The binder covers a surface of helix, strand and loop on a sensory transduction regulator from Streptomycetaceae, mixing nonpolar side chains with charged and polar ones. Every structure and binding outcome here is computed, not measured.

Target sequence: MTADHEAHPAHVLLHTDWSRLVKQWATTAGLPVHDEDTHVSLDVTRRQAAADDLHVHLTTSSRFLVAFITNGRTLGPGELARAAAAANAWNIEQLMPTLSVWNVRGKQPHLAGVCTLPLLCRMSQNDFDGTASGWVDQATTMFARCREVFRL

Starting binder: MKMLIDIDGEDFLDFFKSLISILLNLDLEINVFKENGEVVVKLFLLSEKNKRAFGLKDGEPVEIEIRVKTKSSEEAKKIIKFLNDVKKEIEKYR

The predicted pose of the binder on its target:
């Protein structure tokens, strides 16, 4: 067979180029970005008066690009059981974000959603932008449900 | 939406086990075939709710395509059999 090595510029490998994809997405979406060597952080201000602002932290772990999304709210001790119930209710119905309570034994327990993509994946910028925007939209809905249904 | 993955056959089983552990709660369709000396695995996400996590509207397909470079016909046959067994196991949980 012929050894045709023509590169396809529309698809890029996440393993090598994930931060570039994220920064391009952030630029297109008008999102402030803080870039460090091993992670990228974004602040998402929601224009809807009732919607939480979101903090998105992207990094790699093992074989995955990982997006960690939180609304910045600390849970009180009396809220932990409701937060666990909210996470269970969300996770039964939704693939991503996966909702859980973090820092349960620490000083600032909080809810966070986790989204992943395989690092061996090649994606176009357009598909990555759709995926990342979908994560933000789902997280917005997720935290609104926590607030409205579970009083969190 | 289409995600493309190229992988050597020797790495495939560990990678696929990690991938499917994330996807197990989904309605998945798995199609497996051989093309140009590679094993091609296409995973389609069938749940409309899960498509929204990728920013997609109802009816738009989400596909993960994995192309596995194998060293022999025997390796390819083992991978195909494994994937067909996985396909049957997934269908049991629906």
């Amino acid at each position: 067979m012929t050894a045709d090595h023509e590169a396809h510029p529309a698809h890029v490998l996440l393993h090598t180029d994930w931060s570039r994809l994220v920064k391009q997405w952030a630029t297109t979406a008008g999102l402030p970005v803080h870039d460090e060597d091993t992670h990228v952080s974004l602040d998402v201000t929601r224009r809807q008066a009732a919607a939480d602002d979101l903090h998105v932290h992207l990094t790699t772990s093992s074989r995955f690009l990982v997006a960690f999304i939180t609304n910045g709210r600390t849970l009180g001790p009396g809220e932990l059981a409701r937060a666990a119930a909210a996470a269970n209710a969300w996770n039964i119905e939704q693939l991503m974000p996966t909702l859980s309570v973090w820092n349960v034994r620490g000083k600032q327990p909080h809810l966070a959603g986790v989204c992943t993509l395989p690092l061996l994946c090649r994606m176009s910028q357009n598909d990555f932008d759709g995926t990342a925007s979908g994560w933000v939209d789902q997280a917005t809905t997720m935290f609104a449900r926590c607030r409205e249904v579970f009083r969190l | 939406m289409k995600m493309l993955i190229d992988i050597d056959g020797e790495d495939f089983l560990d990678f696929f086990k990690s991938l499917i552990s994330i996807l197990l709660n989904l309605d998945l369709e798995i199609n497996v075939f051989k093309e140009n000396g590679e094993v091609v695995v296409k995973l389609f996400l069938l749940s409309e709710k899960n498509k929204r996590a990728f920013g997609l509207k109802d009816g738009e397909p989400v596909e993960i395509e994995i192309r596995v470079k194998t060293k022999s016909s025997e390796e390819a046959k083992k991978i195909i059999k494994f994937l067909n067994d996985v396909k049957k196991e997934i269908e049991k949980y629906r």

Each step makes swaps in the current lead, the best binder so far. Residues belong to the binder unless assigned to the target.

## Step 1

Q: What do K2A and I5Q do in strand 1?

A: Predicted affinity decreases, and the starting design stays. No reliable pose emerges. Lys2 only grazes the target, but Ile5 packs against target Leu120 and Cys121, where polar glutamine may fit poorly.

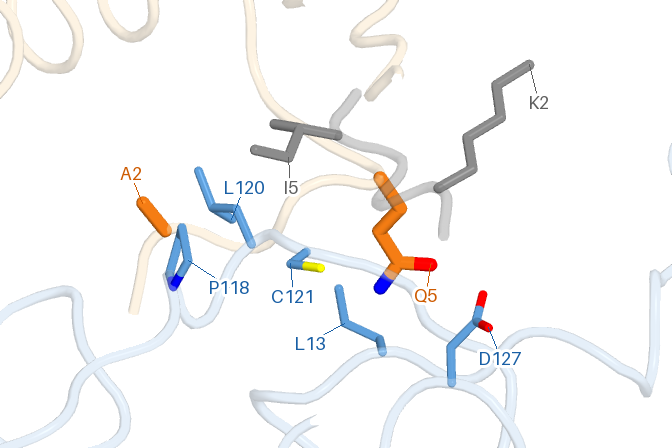
I5Q and K2A overlaid on the earlier pose near target Leu120, Cys121 and Asp127, with old side chains gray, new ones orange and target residues blue. Dashes in these pictures mark polar contacts in a single prediction; the text follows the consensus of the predictions, so the two can differ.

## Step 2

Q: How do I5V and D6E fare in strand 1?

A: They are predicted to impair binding and are dropped. The pose becomes uncertain. Valine offers target Leu120 and Cys121 less bulk, while longer glutamate could misalign Asp6's salt bridge to target Arg122.

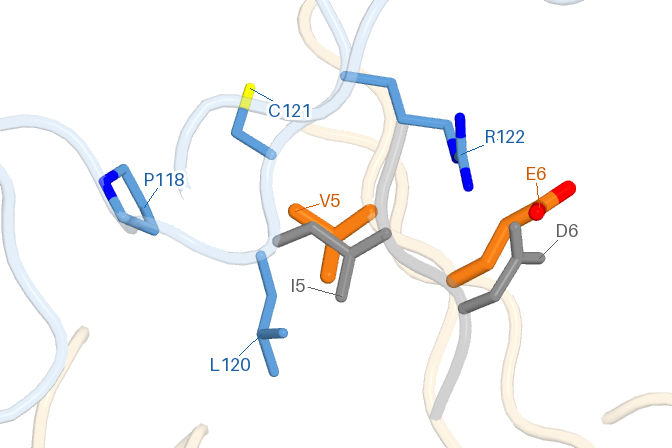
I5V and D6E beside target Leu120, Cys121 and Arg122.

## Step 3

Q: What follows from L4A in strand 1, I22M in helix 1 and A53L in helix 2?

A: Predicted affinity is lower, so the lead stands. The binder cannot be placed reliably. Alanine may forfeit Leu4's packing on target His11 and Arg122, though reshaping the contacts with target Phe64 (Ile22) and Met96 (Ala53) could also matter.

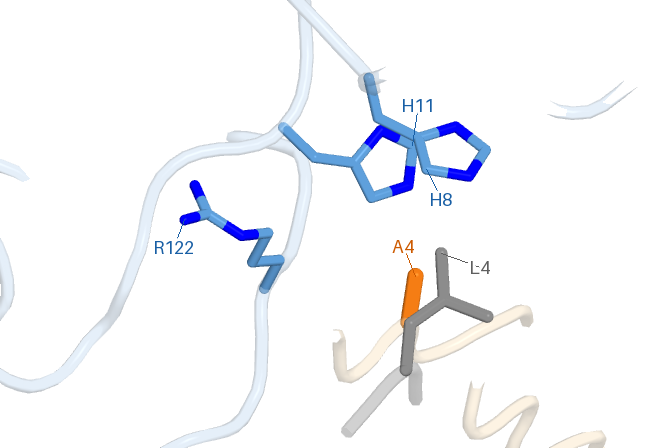
L4A near target His8, His11 and Arg122.

## Step 4

Q: What about L19V in helix 1, L26M in a loop, V41A in strand 3 and N50S in helix 2?

A: Together they are predicted to boost binding and give a new lead. Met26 keeps the packing on target Leu95, Ser50 eases away from it, and Arg52 gains a hydrogen bond to target Gln94. Val19 only brushes target Pro118, and Ala41 has no lasting contact.

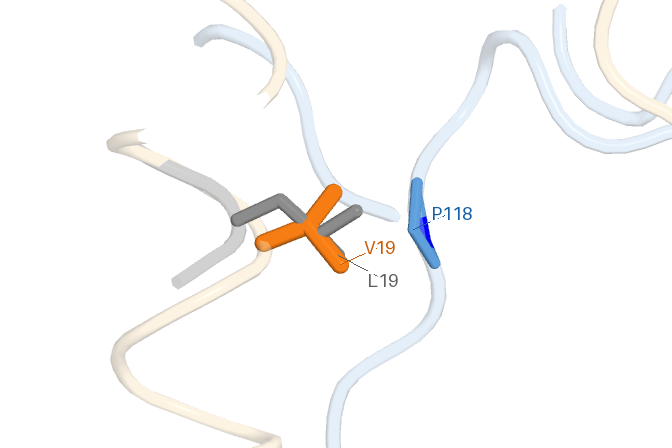
L19V beside target Pro118.

## Step 5

Q: What comes of M1H in strand 1, D14V in helix 1, R52E in helix 2 and G55H in a loop?

A: Predicted affinity decreases sharply, and all are discarded. No dependable pose remains. The swaps may disturb Met1's packing on target Met123 and Asp127, reverse the charge facing target Gln94, and add bulk near target Gly130.

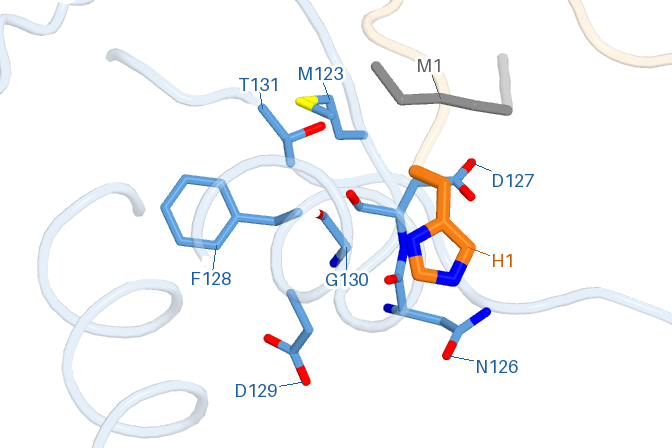
M1H overlaid on the earlier pose near target Met123 and Asp127.

## Step 6

Q: How do I22F in helix 1 and R52K in helix 2 compare?

A: Predicted affinity is essentially unchanged, as is the lead. Phe22 extends the packing from target Phe64 to Met96 and Pro118, while Lys52 lacks arginine's hydrogen bond to target Gln94. The effects may cancel.

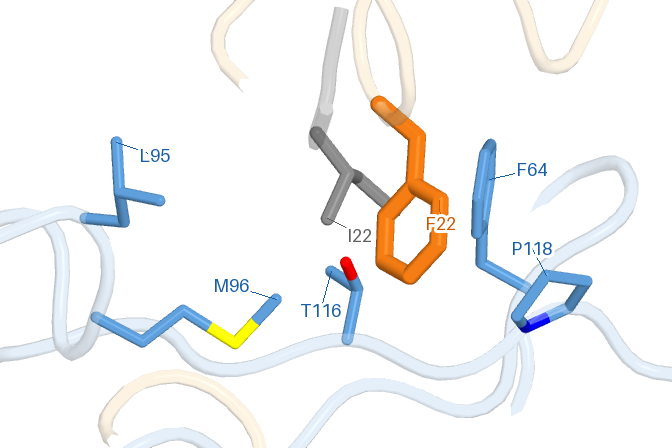
I22F among target Phe64, Met96 and Pro118.

## Step 7

Q: What does S50N do in helix 2?

A: This reversal is predicted to diminish binding, so Ser50 stays. Both residues merely skim target Leu95, but hydrogen bonds from Arg52 to target Gln94 and Ala53's backbone to target Trp135 vanish. Lys49 gains one to target Glu93's backbone. Smaller serine may let the helix sit better.

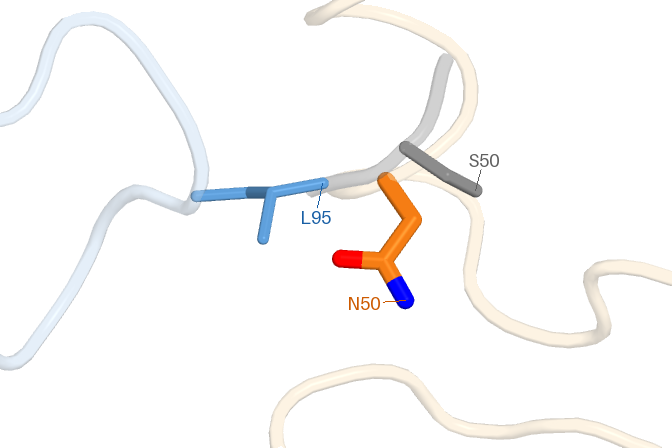
S50N beside target Leu95.

## Step 8

Q: What is the effect of N25R in helix 1?

A: Predicted affinity increases, making this the current lead. Asn25 has no stable contact, whereas arginine packs against target Leu95, probably using the nonpolar stretch of its long side chain.

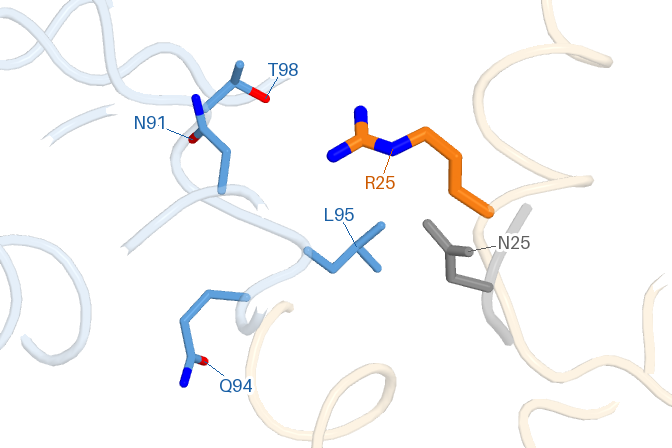
N25R near target Asn91, Gln94 and Leu95.

## Step 9

Q: What about I7V in strand 1 with R25M in helix 1?

A: The pair is inferior by the score and is set aside. Met25 still packs on target Leu95, but Val7 loses a faint touch on target Leu120, and Phe15 slips off target Pro118. Either swap could be responsible.

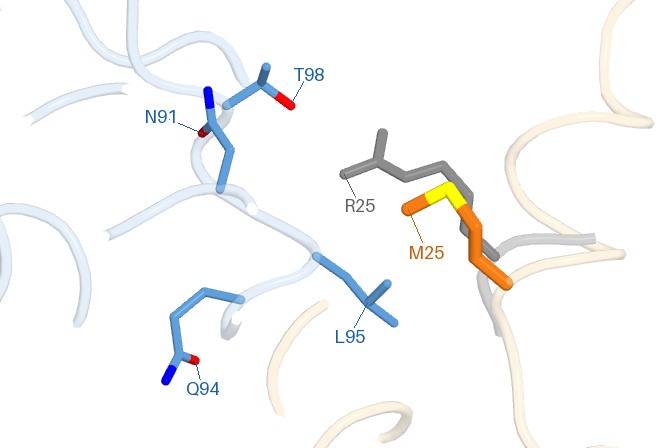
R25M near target Asn91 and Leu95.

## Step 10

Q: How do M3L in strand 1 and F15Q in helix 1 fare?

A: They are predicted to improve binding and are kept. Leu3 retains target Met123 but loses Cys121, and Gln15 retains target Leu120 but loses Pro118. New contacts may compensate: Asp14 forms a salt bridge with target Arg63, Leu4 reaches target His8, and Ile22 reaches target Pro118.

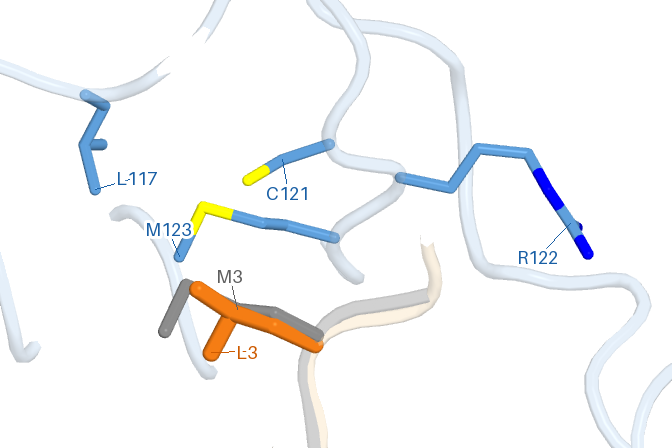
M3L near target Cys121 and Met123.

## Step 11

Q: What follows from V32I in strand 2 and E48D in helix 2?

A: Predicted affinity is higher, and both join the lead. Neither position contacts the target steadily, before or after, so the interface offers no explanation.

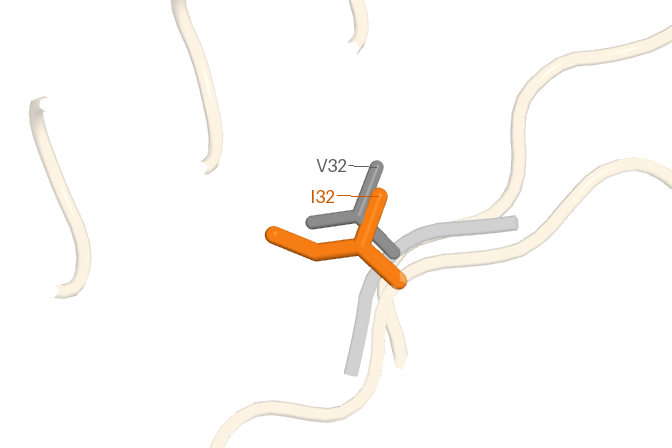
V32I, with no target residue close enough to draw.

## Step 12

Q: What do S18A and R25M in helix 1, M26V in a loop and F54N in helix 2 do?

A: They are predicted to impair binding severely, and none is kept. The pose is unresolved. Asparagine may poorly replace Phe54's ring against target Leu117, but Ser18's fit against target Arg63 and Phe64 and two light contacts with target Leu95 are also at stake.

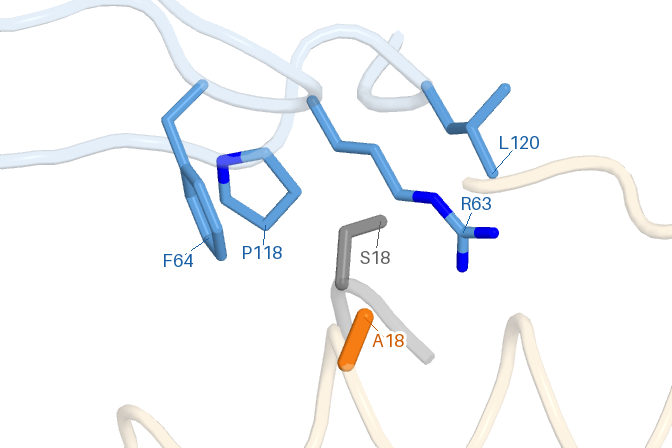
S18A near target Arg63 and Phe64.

## Step 13

Q: What about I5Q in strand 1 with F54L in helix 2?

A: Predicted affinity is far lower, leaving the lead in place. Again there is no trustworthy pose. Glutamine puts a polar group by target Leu120 and Cys121, and leucine may not fill Phe54's space beside target Leu117.

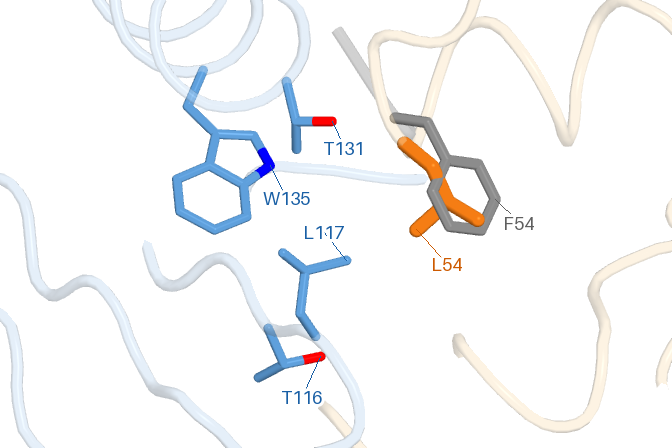
F54L near target Leu117, Thr131 and Trp135.

## Step 14

Q: How do Q15F in helix 1 and N31E in strand 2 compare?

A: They are predicted to diminish binding and are dropped. Phe15 regains target Pro118 and Val19 packs on target Phe64, but Asp14 and Ser18 lose their salt bridge and packing, respectively, with target Arg63. Position 31 makes no regular contact, leaving the cause unclear.

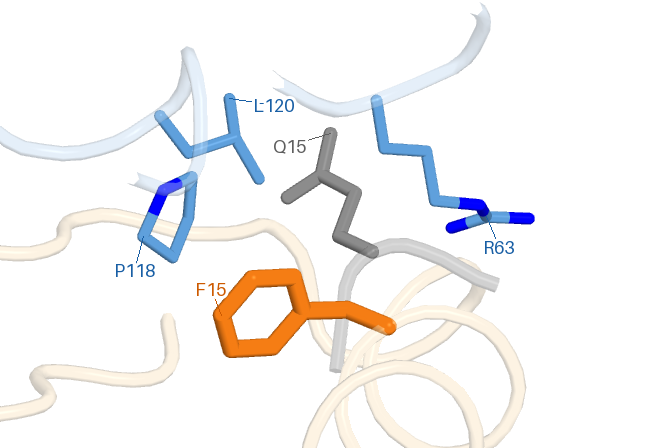
Q15F near target Arg63, Pro118 and Leu120.

## Step 15

Q: What comes of Q15F and I22E in helix 1 with P61E in a loop?

A: Predicted affinity decreases greatly, so the lead holds. Phe15 reaches target Pro118, but Glu22 gives up isoleucine's packing on target Phe64 and Pro118, a patch probably unsuited to charge. Position 61 stays off the interface.

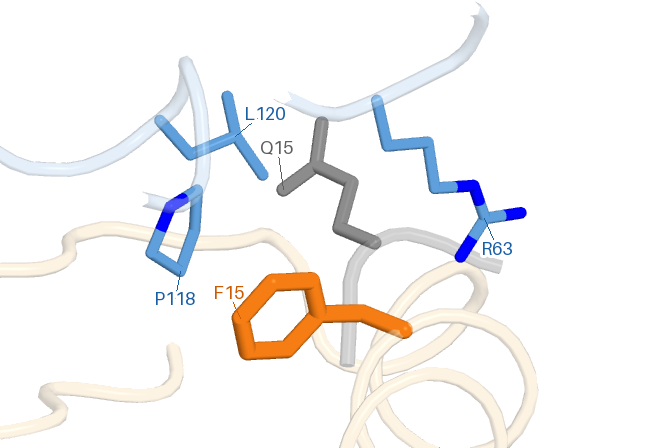
Q15F beside target Pro118 and Leu120.

## Step 16

Q: What about M1F and I5L in strand 1, I22L in helix 1 and R67H in strand 4?

A: The set is far inferior by the score and is discarded. Phe1 adds target Met123 and Leu5 keeps isoleucine's partners, but Leu22 loses target Phe64 and Pro118, and His67 loses a salt bridge to target Asp4. Side-chain shape at 22 may matter as well as polarity.

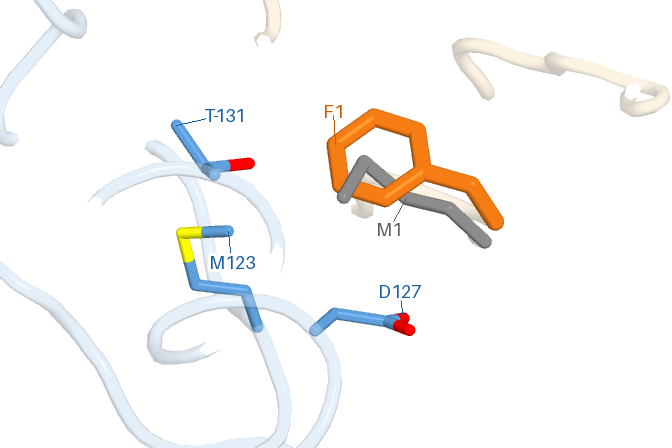
M1F near target Met123 and Asp127.

## Step 17

Q: What do Q15F and I22E in helix 1 do by themselves?

A: Predicted affinity is much lower, and neither is kept. Phe15 again adds target Pro118, while Glu22 has no lasting contact. The drop therefore does not need P61E, and comparison with the milder step 14 points toward Glu22.

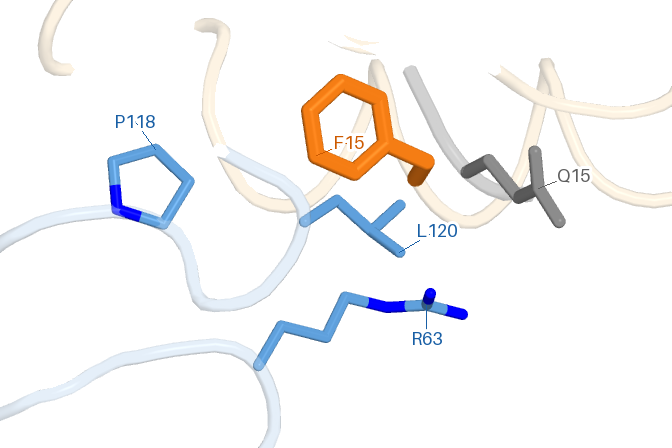
Q15F with target Arg63, Pro118 and Leu120.

## Step 18

Q: How do Q15F in helix 1, K34E in strand 2 and L56A in a loop fare?

A: They are predicted to boost binding and enter the lead. Phe15 covers target Pro118 and Leu120, Ile7 packs on target Leu120, and Arg25 hydrogen-bonds to target Asn91's backbone, though Asp14 loses target Arg63. Positions 34 and 56 have no steady contact, and similar changes around Phe15 accompany the decline in step 14, so contacts alone cannot explain the gain.

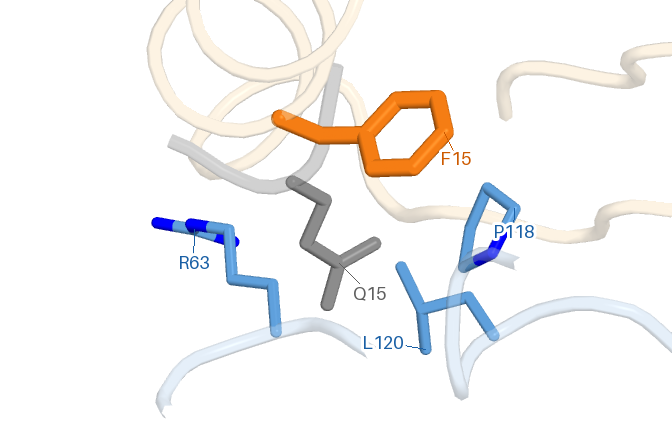
Q15F alongside target Arg63, Pro118 and Leu120.

## What the target wants

The design from step 18 is the best overall, with a confidently modelled interface and far higher predicted affinity than the start.

Final binder: MKLLIDIDGEDFLDFFKSVISILLRMDLEINIFEENGEVVAKLFLLSDKSKRAFGAKDGEPVEIEIRVKTKSSEEAKKIIKFLNDVKKEIEKYR

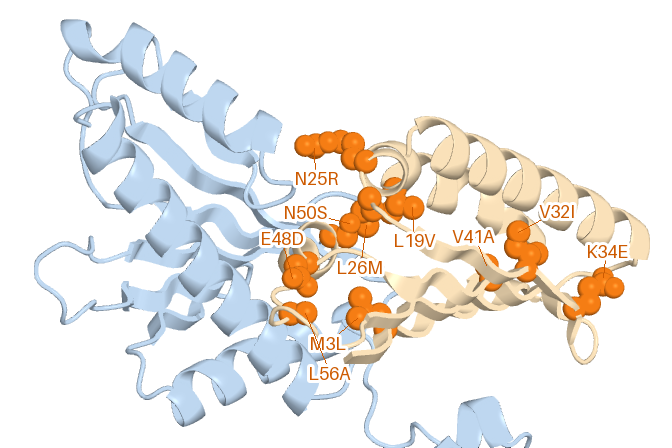
The final complex, target pale blue and binder pale orange, with side chains that differ from the start as orange spheres.

The predictions favor a first strand laid along target Leu120 to Met123. Nonpolar Leu3, Ile5 and Ile7 supply packing, Leu4 meets target His8 and His11 and pairs backbones with target Arg122, and Asp6 matches that arginine's charge.

In helix 1 they favor Ser18 and Val19 against target Phe64, and a long arginine at 25 reaching target Leu95 and Asn91. Position 15 covers target Leu120 with either phenylalanine or glutamine, depending on the accompanying swaps. Isoleucine or phenylalanine appears acceptable at 22, although Ile22 is not among the final contacts. In helix 2 they favor small Ser50, Arg52 against target Gln138, Ala53 near target Leu95 and Trp135, and aromatic Phe54 on target Leu117.

The predictions argue against asparagine at 50 and glutamate at 22. Replacing Ile5 or Phe54, or trimming Leu4, also looks risky, though those swaps are only tested alongside others.